# Fitting an antibody to the loops of Gin

How does an antibody grip a surface made mostly of loops, where greasy side chains, cysteines, charges and exposed backbone lie close together? Covering the nonpolar groups is favorable, but polar groups that lose their water need new partners. This is the problem posed by a site on Gin, the inhibitor of sigma-G from Bacillota.

Target sequence: MNIMCVSCCKENLSKDEIGVNKKLLGESVLEYYCINCLAEYLEVSVEDLEDKIEEFKEQGCTLFD

Starting antibody Fv, with heavy and light variable domains: VH: QVQLVQSGAEVKKPGSSVKVSCKASGGTSRVLLSSWVRQAPGQGLEWMGWIRTRNGKTNYAQKFQGRVIITADESSNTAYMELNSLKSEDTAVYYCAKLLMTTIVEDDEVTQRVKHIWGQGTMVTVSS VL: DIVLTQTPLSLPVSLGDQASISCRSSQSLVDSDGDTYLHWYLQKPGQSPKLLIYKVSNLDSGVPDRFSGSGSGTDFTLKISRVEAEDLGVYFCSQGEAQGPQTFGAGTKLELK

Modelled complex:
Amino acid sequence: MNIMCVSCCKENLSKDEIGVNKKLLGESVLEYYCINCLAEYLEVSVEDLEDKIEEFKEQGCTLFD
Amino acid sequence: QVQLVQSGAEVKKPGSSVKVSCKASGGTSRVLLSSWVRQAPGQGLEWMGWIRTRNGKTNYAQKFQGRVIITADESSNTAYMELNSLKSEDTAVYYCAKLLMTTIVEDDEVTQRVKHIWGQGTMVTVSS
Amino acid sequence: DIVLTQTPLSLPVSLGDQASISCRSSQSLVDSDGDTYLHWYLQKPGQSPKLLIYKVSNLDSGVPDRFSGSGSGTDFTLKISRVEAEDLGVYFCSQGEAQGPQTFGAGTKLELK
């Protein structure tokens, strides 16, 4: 699956990157930001997003690796 | 099915400016990136710069820095290239090229198709 | 700063000949993702360039299988197994990621003897 960042065109977004887009922007979204561009868009740090990813994984969410 | 349509040919005097448009039409694709490349008569291809549509960031070839302005309008799928302080050496065909993305959902699986397609070219002639 | 050097600049052929065109890069074109962003275009007289081969060896849709691409790092080759009249024109190698600047070789004119 080759998913690109809609903002910076980074290729091959990871499952975790795609998953955090779906969890934070809506599970039906069809355009995705890489983790750096998502942090910029939401005005948070990349570390904040990485922490959220770990939280979702701990909850057993299948949108993540 | 998607095609890029550029504005028509132009004849310009030295010292003036030109603005060429490039619109993507005929589909539902998202334009991610628009690039501008020119070709002087009998010469090769020369990259001028690009713009990322969503965030408006640009990158210009050093040769054109300070003379070229590339802009985009996401709502109309149109990019523009303005070249200032024209010289006879700027006589060329100006091409736009776009990186297009189409998102496809099948069986709850999201995939993307990406294409890089070119416009028909716009002849700009600079003569006194 | 990447320079692409094509050889030869002119390649006279007869129809049915095998043709081989070289592109050499001043530095490695392997990206951090492991892909090599070297592409080939054909420009026929009066037309815009058309993509033939992307990422070294992948044929674009509709390109006949008499075309092939190969190479790695800094040295790349485009081959045509049996040249047809519709193959005549100028071939450009190009370097460019979806998000980065593009660089072009000077071109190789494939023409009849």

Every structure and outcome here is computed, and none comes from a binding experiment. Numbering is sequential along each chain and follows no antibody scheme. Binder residues are marked heavy or light. Each mutant is made from the best design so far, called the incumbent, and compared with it.

## The heavy-chain loops and target Met4, Val6 and Glu31

Could heavy Leu32Gly give the binder a tighter hold on the target?

Prediction: No, a far looser hold. In CDR-H1, the first heavy-chain binding loop, the leucine rests against target Met4, Val6 and Cys9. Glycine has no side chain to cover this nonpolar patch, which may be why the mutant cannot be placed reliably on Gin.

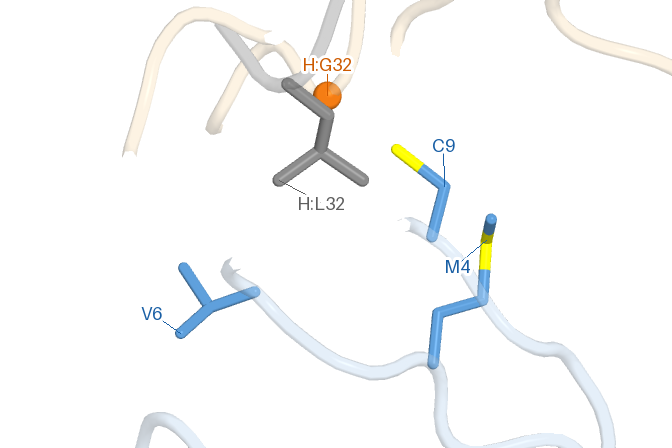
Heavy Leu32Gly is laid onto the earlier pose, with the old side chain gray, the new residue orange and target Met4, Val6 and Cys9 blue. The close-ups each come from a single predicted structure, whose polar contacts are dashed; the text follows the consensus of the predictions, so the two can differ.

Would the heavy Arg54Trp mutant bind more weakly than the incumbent, or more strongly?

Prediction: Much more weakly, most likely. This CDR-H2 arginine lies against target Val6 and Ser7, forms a salt bridge with Glu31 and hydrogen-bonds to Tyr33. Tryptophan offers bulk without the positive charge, and no dependable binding arrangement emerges.

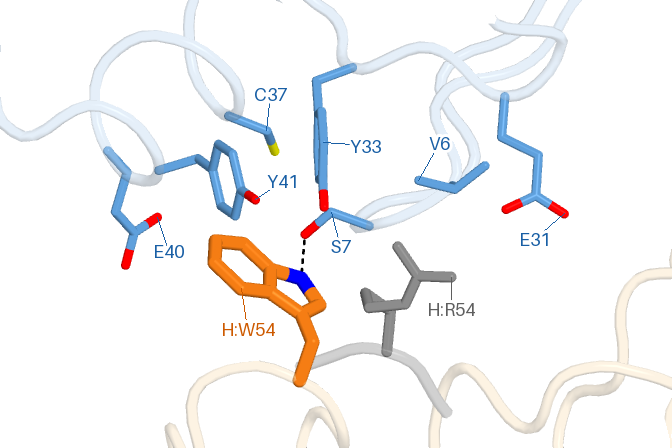
Heavy Arg54Trp is shown with target residues including Val6, Ser7, Glu31 and Tyr33.

If heavy Gln112Tyr were the only difference from the incumbent, would binding remain the same?

Prediction: No, it would decrease sharply. The CDR-H3 glutamine leans on target Ile3 and hydrogen-bonds to the backbone of Met4. A rigid tyrosine ring probably cannot reproduce that geometry, though the mutant's placement is too uncertain to tell.

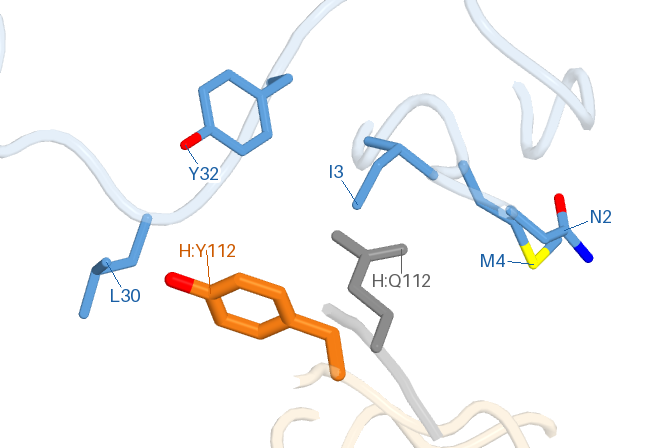
Heavy Gln112Tyr is overlaid on the earlier pose near target Asn2, Ile3 and Met4.

How does heavy Arg54Tyr affect recognition of the target?

Prediction: Recognition suffers badly. Tyrosine can donate a hydrogen bond but cannot replace the salt bridge to target Glu31. As with tryptophan, the complex is poorly defined, suggesting that an aromatic ring is no substitute for arginine's charge and flexible reach.

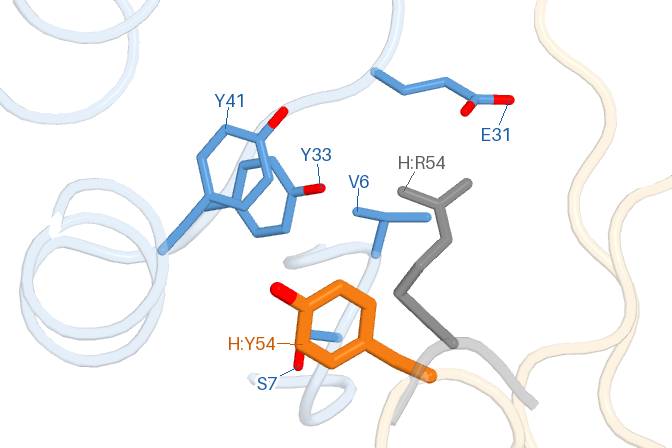
Heavy Arg54Tyr appears with target Val6, Ser7, Glu31, Tyr33 and Tyr41.

Do heavy Leu99Phe and heavy Val110Tyr leave affinity intact?

Prediction: No, affinity drops steeply. In CDR-H3, the leucine sits against target Cys9, while the valine only grazes target Met1, Ile3, Leu30 and Tyr32. The mutant has no trustworthy pose. The larger rings may crowd the interface, but neither can be blamed individually.

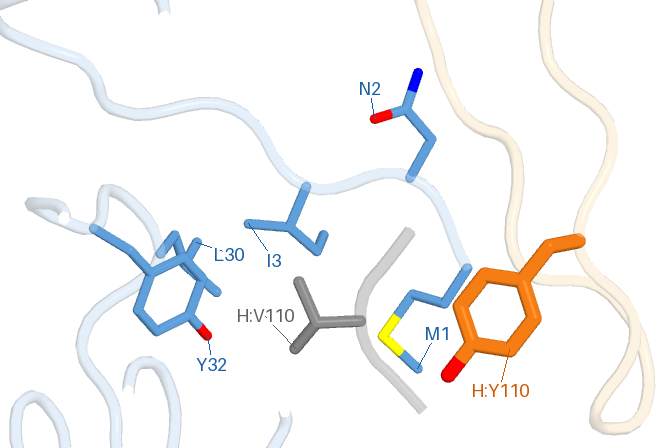
Heavy Val110Tyr is laid onto the earlier pose near target Met1, Ile3, Leu30 and Tyr32.

## The rim and the target loop from Cys8 to Asn12

Do heavy Arg30Thr and light Gly96Trp make this a better binder?

Prediction: Yes, they do, and this mutant replaces the starting design as incumbent. In CDR-H1, threonine gives up arginine's salt bridge to target Glu31 and only brushes that residue and Val6. Light position 96, in CDR-L3, has no lasting target contact before or after.

Elsewhere, hydrogen bonds appear from heavy Arg52 to the target Cys8 backbone, from heavy Asn55 to the target Ser7 backbone, and between light Asp35 and target Asn12. Heavy Leu32 loses contact with target Cys9. The benefit may come from the loops settling differently, through either edit or both.

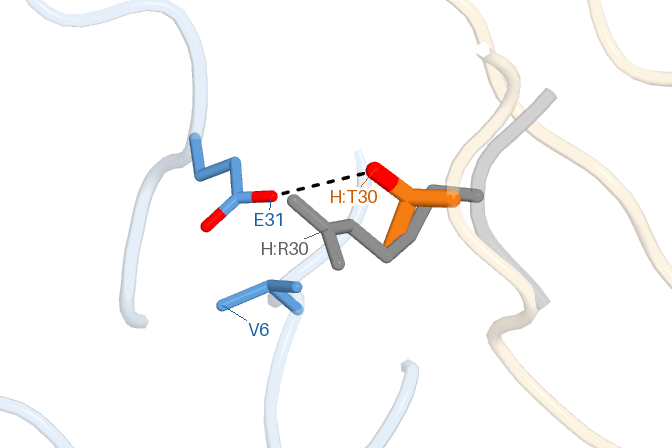
Heavy Arg30Thr is shown beside target Val6 and Glu31.

Could heavy Asp108Asn with light Ala98Gly tighten the hold on Gin?

Prediction: No, the hold loosens. The heavy edit removes a faint CDR-H3 contact with target Lys22. In CDR-L3, glycine loses alanine's packing against target Cys9, and neighboring light Gln99 stops resting on target Lys10. A more flexible light loop is one plausible cause.

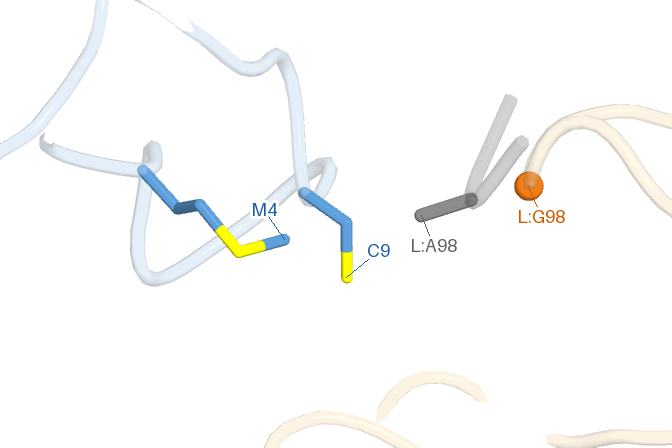
Light Ala98Gly appears with target Met4 and Cys9.

Would a mutant with heavy Ser29Phe and heavy Arg52Met bind more weakly or more strongly?

Prediction: More strongly, most likely, and both edits join the incumbent. Heavy position 29 makes no persistent target contact in either form. At heavy position 52, methionine gives up a hydrogen bond to the target Cys8 backbone but extends the packing from Cys8 to Cys9. Its flexible, nonpolar side chain may suit the cysteines, although the phenylalanine could contribute indirectly.

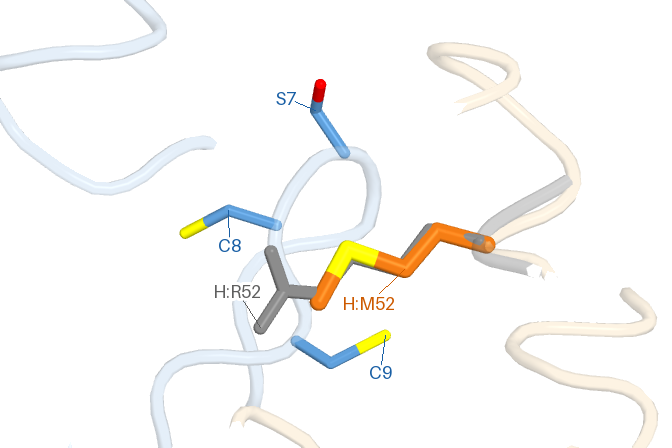
Heavy Arg52Met is shown with target Ser7, Cys8 and Cys9.

If heavy Thr30Lys and light Gln99Phe were the only differences, would binding remain the same?

Prediction: No, it would decrease greatly. Heavy Thr30 by now hydrogen-bonds to target Glu31, and lysine turns that into a salt bridge. Light Gln99 hydrogen-bonds to the target Cys8 backbone and lies against Lys10, whereas phenylalanine simply rests on Cys8. Heavy Met52 also loses target Cys9. The new charge pair apparently cannot offset these losses.

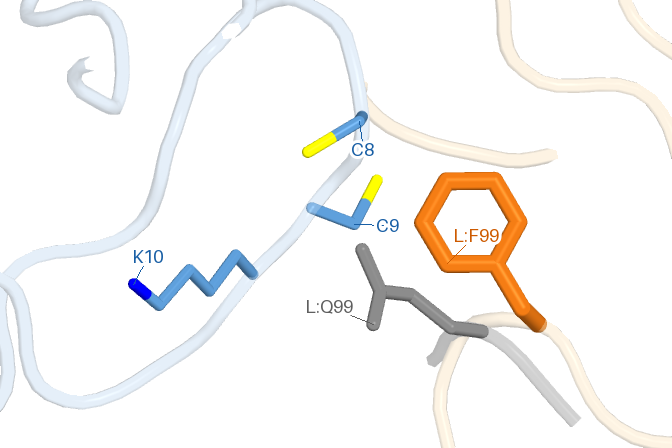
Light Gln99Phe appears beside target Cys8, Cys9 and Lys10.

What do heavy Thr111Asn and light Tyr37Arg do to recognition?

Prediction: Recognition looks essentially the same, so neither edit is kept. Asparagine firms up a marginal CDR-H3 contact with target Met1. In CDR-L1, arginine still lies against target Glu11 and exchanges tyrosine's hydrogen bond for a salt bridge. Heavy Asn55 also gains a hydrogen bond to target Ser7. The cost of stripping water from polar groups may cancel these gains.

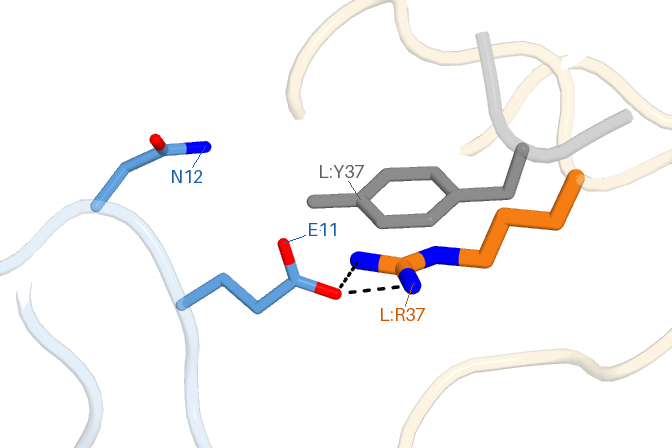
Light Tyr37Arg is shown with target Glu11 and Asn12.

## The heavy-chain face, from target Ile3 to Tyr33

Do heavy Asp108Gln and heavy Gln112Pro leave affinity intact?

Prediction: No, affinity falls a long way. The aspartate only skims target Lys22, while heavy Gln112 engages target Ile3 and the Met4 backbone. Proline lacks the side-chain amide and constrains the loop, making it the likelier reason that no reliable complex is found, though it is not tested alone.

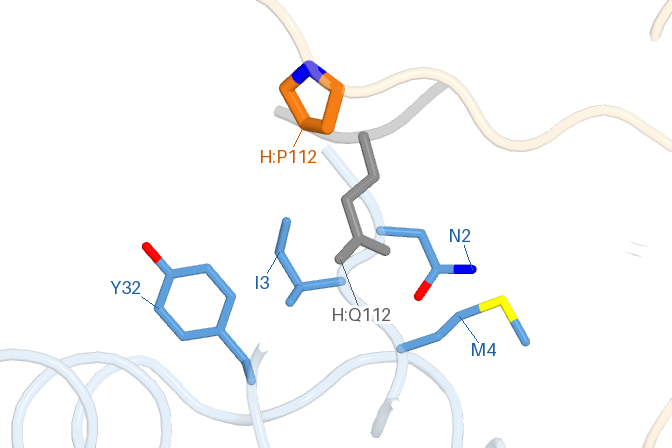
Heavy Gln112Pro is overlaid on the earlier pose with target Asn2, Ile3, Met4 and Tyr32.

Do heavy Leu32Tyr and heavy Val105Gln make a better binder?

Prediction: No, a worse one. Tyrosine keeps leucine's contacts with target Met4 and Val6 and adds Cys5 and Cys9. Heavy position 105 stays in glancing contact with target Glu27, Val29, Leu30 and Tyr32, and now Lys22. The contacts do not explain the decline.

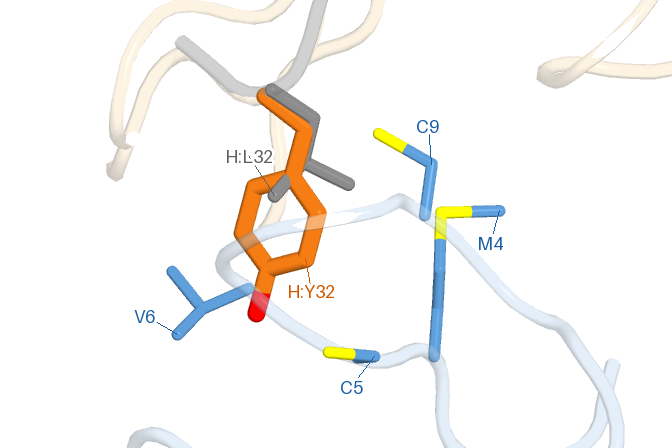
Heavy Leu32Tyr appears with target Met4, Cys5, Val6 and Cys9.

Could heavy Arg54Phe with light Tyr37Val give a tighter hold?

Prediction: No, a much looser one. Phenylalanine cannot supply arginine's polar links to target Glu31 and Tyr33, and valine lacks tyrosine's hydroxyl for target Glu11. Both glutamates presumably lose a partner, and the antibody's position becomes uncertain.

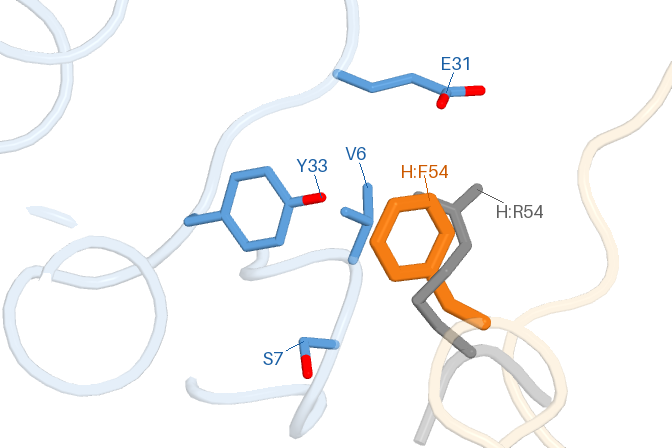
Heavy Arg54Phe is shown with target Val6, Ser7, Glu31 and Tyr33.

Would heavy Leu32Asp with heavy Met52Gly weaken binding or strengthen it?

Prediction: Weaken it severely, most likely. Aspartate puts a charge where leucine covers target Met4 and Val6, and glycine removes the side chain covering target Cys8 and Cys9. No convincing pose results, plausibly because so much nonpolar packing is lost.

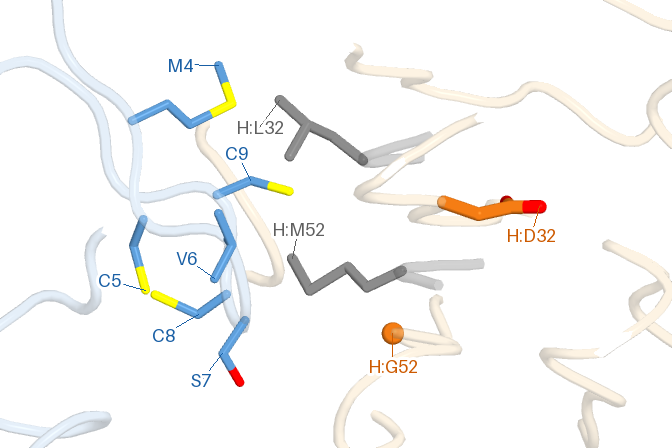
Heavy Leu32Asp and heavy Met52Gly appear with the target stretch from Met4 to Cys9.

If heavy Gln112Ile were the only change, would binding remain the same?

Prediction: No, it would decrease. The antibody adopts a different pose, with isoleucine against target Leu25, Tyr33, Tyr41 and Leu42 instead of Ile3 and Met4. Isoleucine's side chain cannot hydrogen-bond, so the shift suggests that glutamine's link to the target backbone helps position CDR-H3.

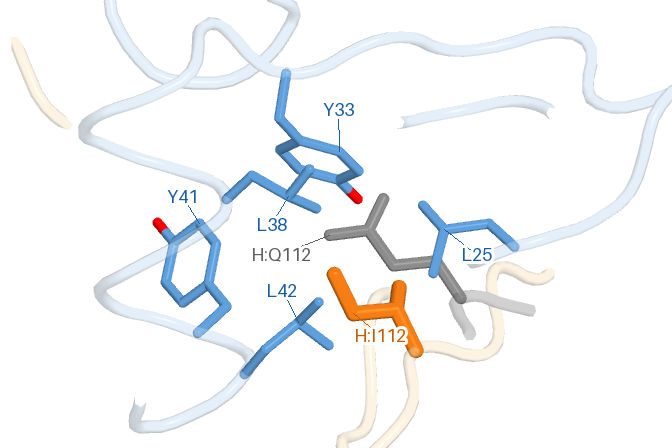
Heavy Gln112Ile is shown with the old binder laid onto the new pose, near target Leu25, Tyr33, Tyr41 and Leu42.

What effect does heavy Asp108Tyr have on recognition of Gin?

Prediction: Recognition looks about the same, and the incumbent stays. Aspartate and tyrosine both make only slight contact with target Lys22, so this position seems too peripheral for its charge or size to matter much.

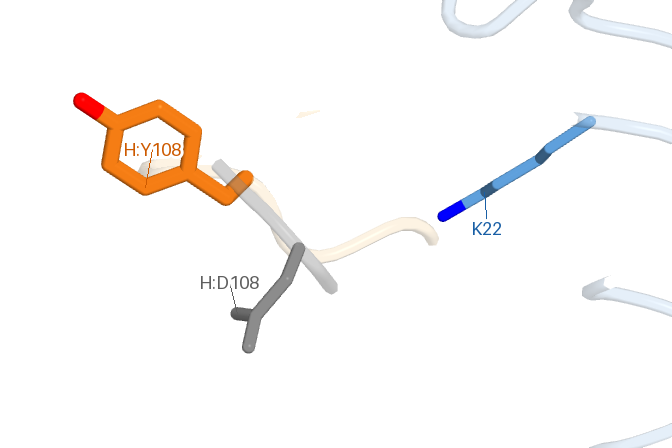
Heavy Asp108Tyr appears beside target Lys22.

Is affinity left intact by heavy Arg54Ser and heavy Thr103Met?

Prediction: No, it drops heavily. Serine is uncharged and probably too short to reach target Glu31 and Tyr33. The CDR-H3 threonine nestles against target Leu30 and hydrogen-bonds to its backbone, and methionine lacks its hydroxyl. Either change could explain why the mutant finds no settled position.

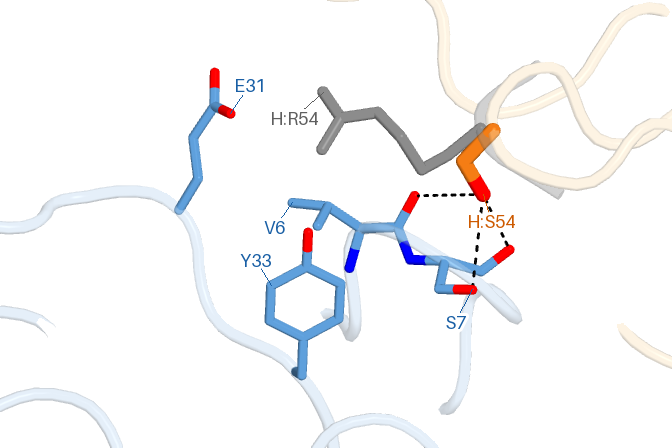
Heavy Arg54Ser is shown with target Val6, Ser7, Glu31 and Tyr33.

## CDR-L3 and target Met4, Cys9 and Glu11

Does light Ala98Pro make this a better binder?

Prediction: Yes, it does, and the edit is kept. Alanine touches target Cys9, whereas proline fits against target Met4 and Glu11. Heavy Asn55 also gains a hydrogen bond to target Ser7. Proline may help by adding nonpolar surface and stiffening CDR-L3, which would agree with the poorer showing of the mutant carrying glycine here.

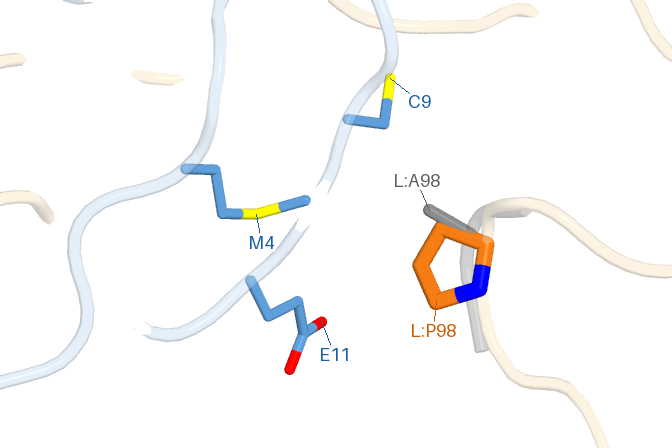
Light Ala98Pro appears with target Met4, Cys9 and Glu11.

## The whole interface

The best design overall carries heavy Ser29Phe, Arg30Thr and Arg52Met with light Gly96Trp and Ala98Pro. It is predicted to bind far better than the starting design, through a confidently modelled interface.

Final sequence: VH: QVQLVQSGAEVKKPGSSVKVSCKASGGTFTVLLSSWVRQAPGQGLEWMGWIMTRNGKTNYAQKFQGRVIITADESSNTAYMELNSLKSEDTAVYYCAKLLMTTIVEDDEVTQRVKHIWGQGTMVTVSS VL: DIVLTQTPLSLPVSLGDQASISCRSSQSLVDSDGDTYLHWYLQKPGQSPKLLIYKVSNLDSGVPDRFSGSGSGTDFTLKISRVEAEDLGVYFCSQWEPQGPQTFGAGTKLELK

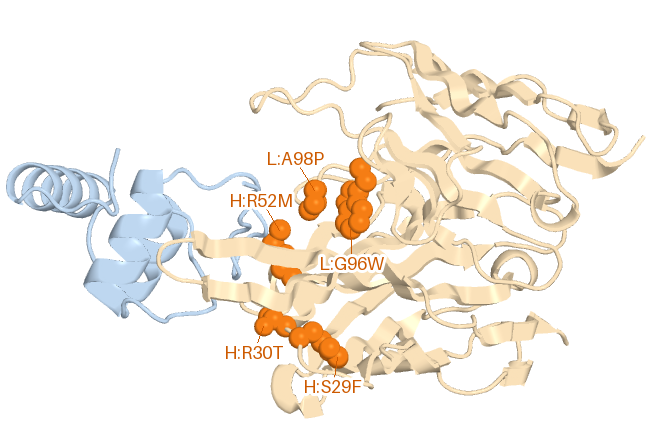
The final complex has the target in pale blue, the binder in pale orange and the side chains that differ from the start as orange spheres.

What does this target want from a binder?

The predictions favor keeping two polar anchors: heavy Arg54 for target Glu31 and Tyr33, and heavy Gln112 for target Ile3 and the Met4 backbone. Every mutant that replaces either fares worse. They also favor modestly sized nonpolar side chains, with heavy Leu32 on target Met4 and Val6, light Pro98 on target Met4 and Glu11, and heavy Met52 on target Cys8 and Cys9, though the methionine is only tested alongside another edit.

Around these, the best model uses neutral hydrogen-bonding side chains: heavy Thr30 to target Glu31, heavy Asn55 to target Ser7, heavy Thr103 to the target Leu30 backbone and light Gln99 to the target Cys8 backbone. Light Tyr37 and Lys55 give target Glu11 a hydrogen bond and a countercharge.

The predictions argue against aromatic rings at the anchors, and against glycine or charge at the nonpolar positions, with some of that evidence coming from paired edits. An extra salt bridge or a wider spread of contacts does not by itself promise better predicted binding.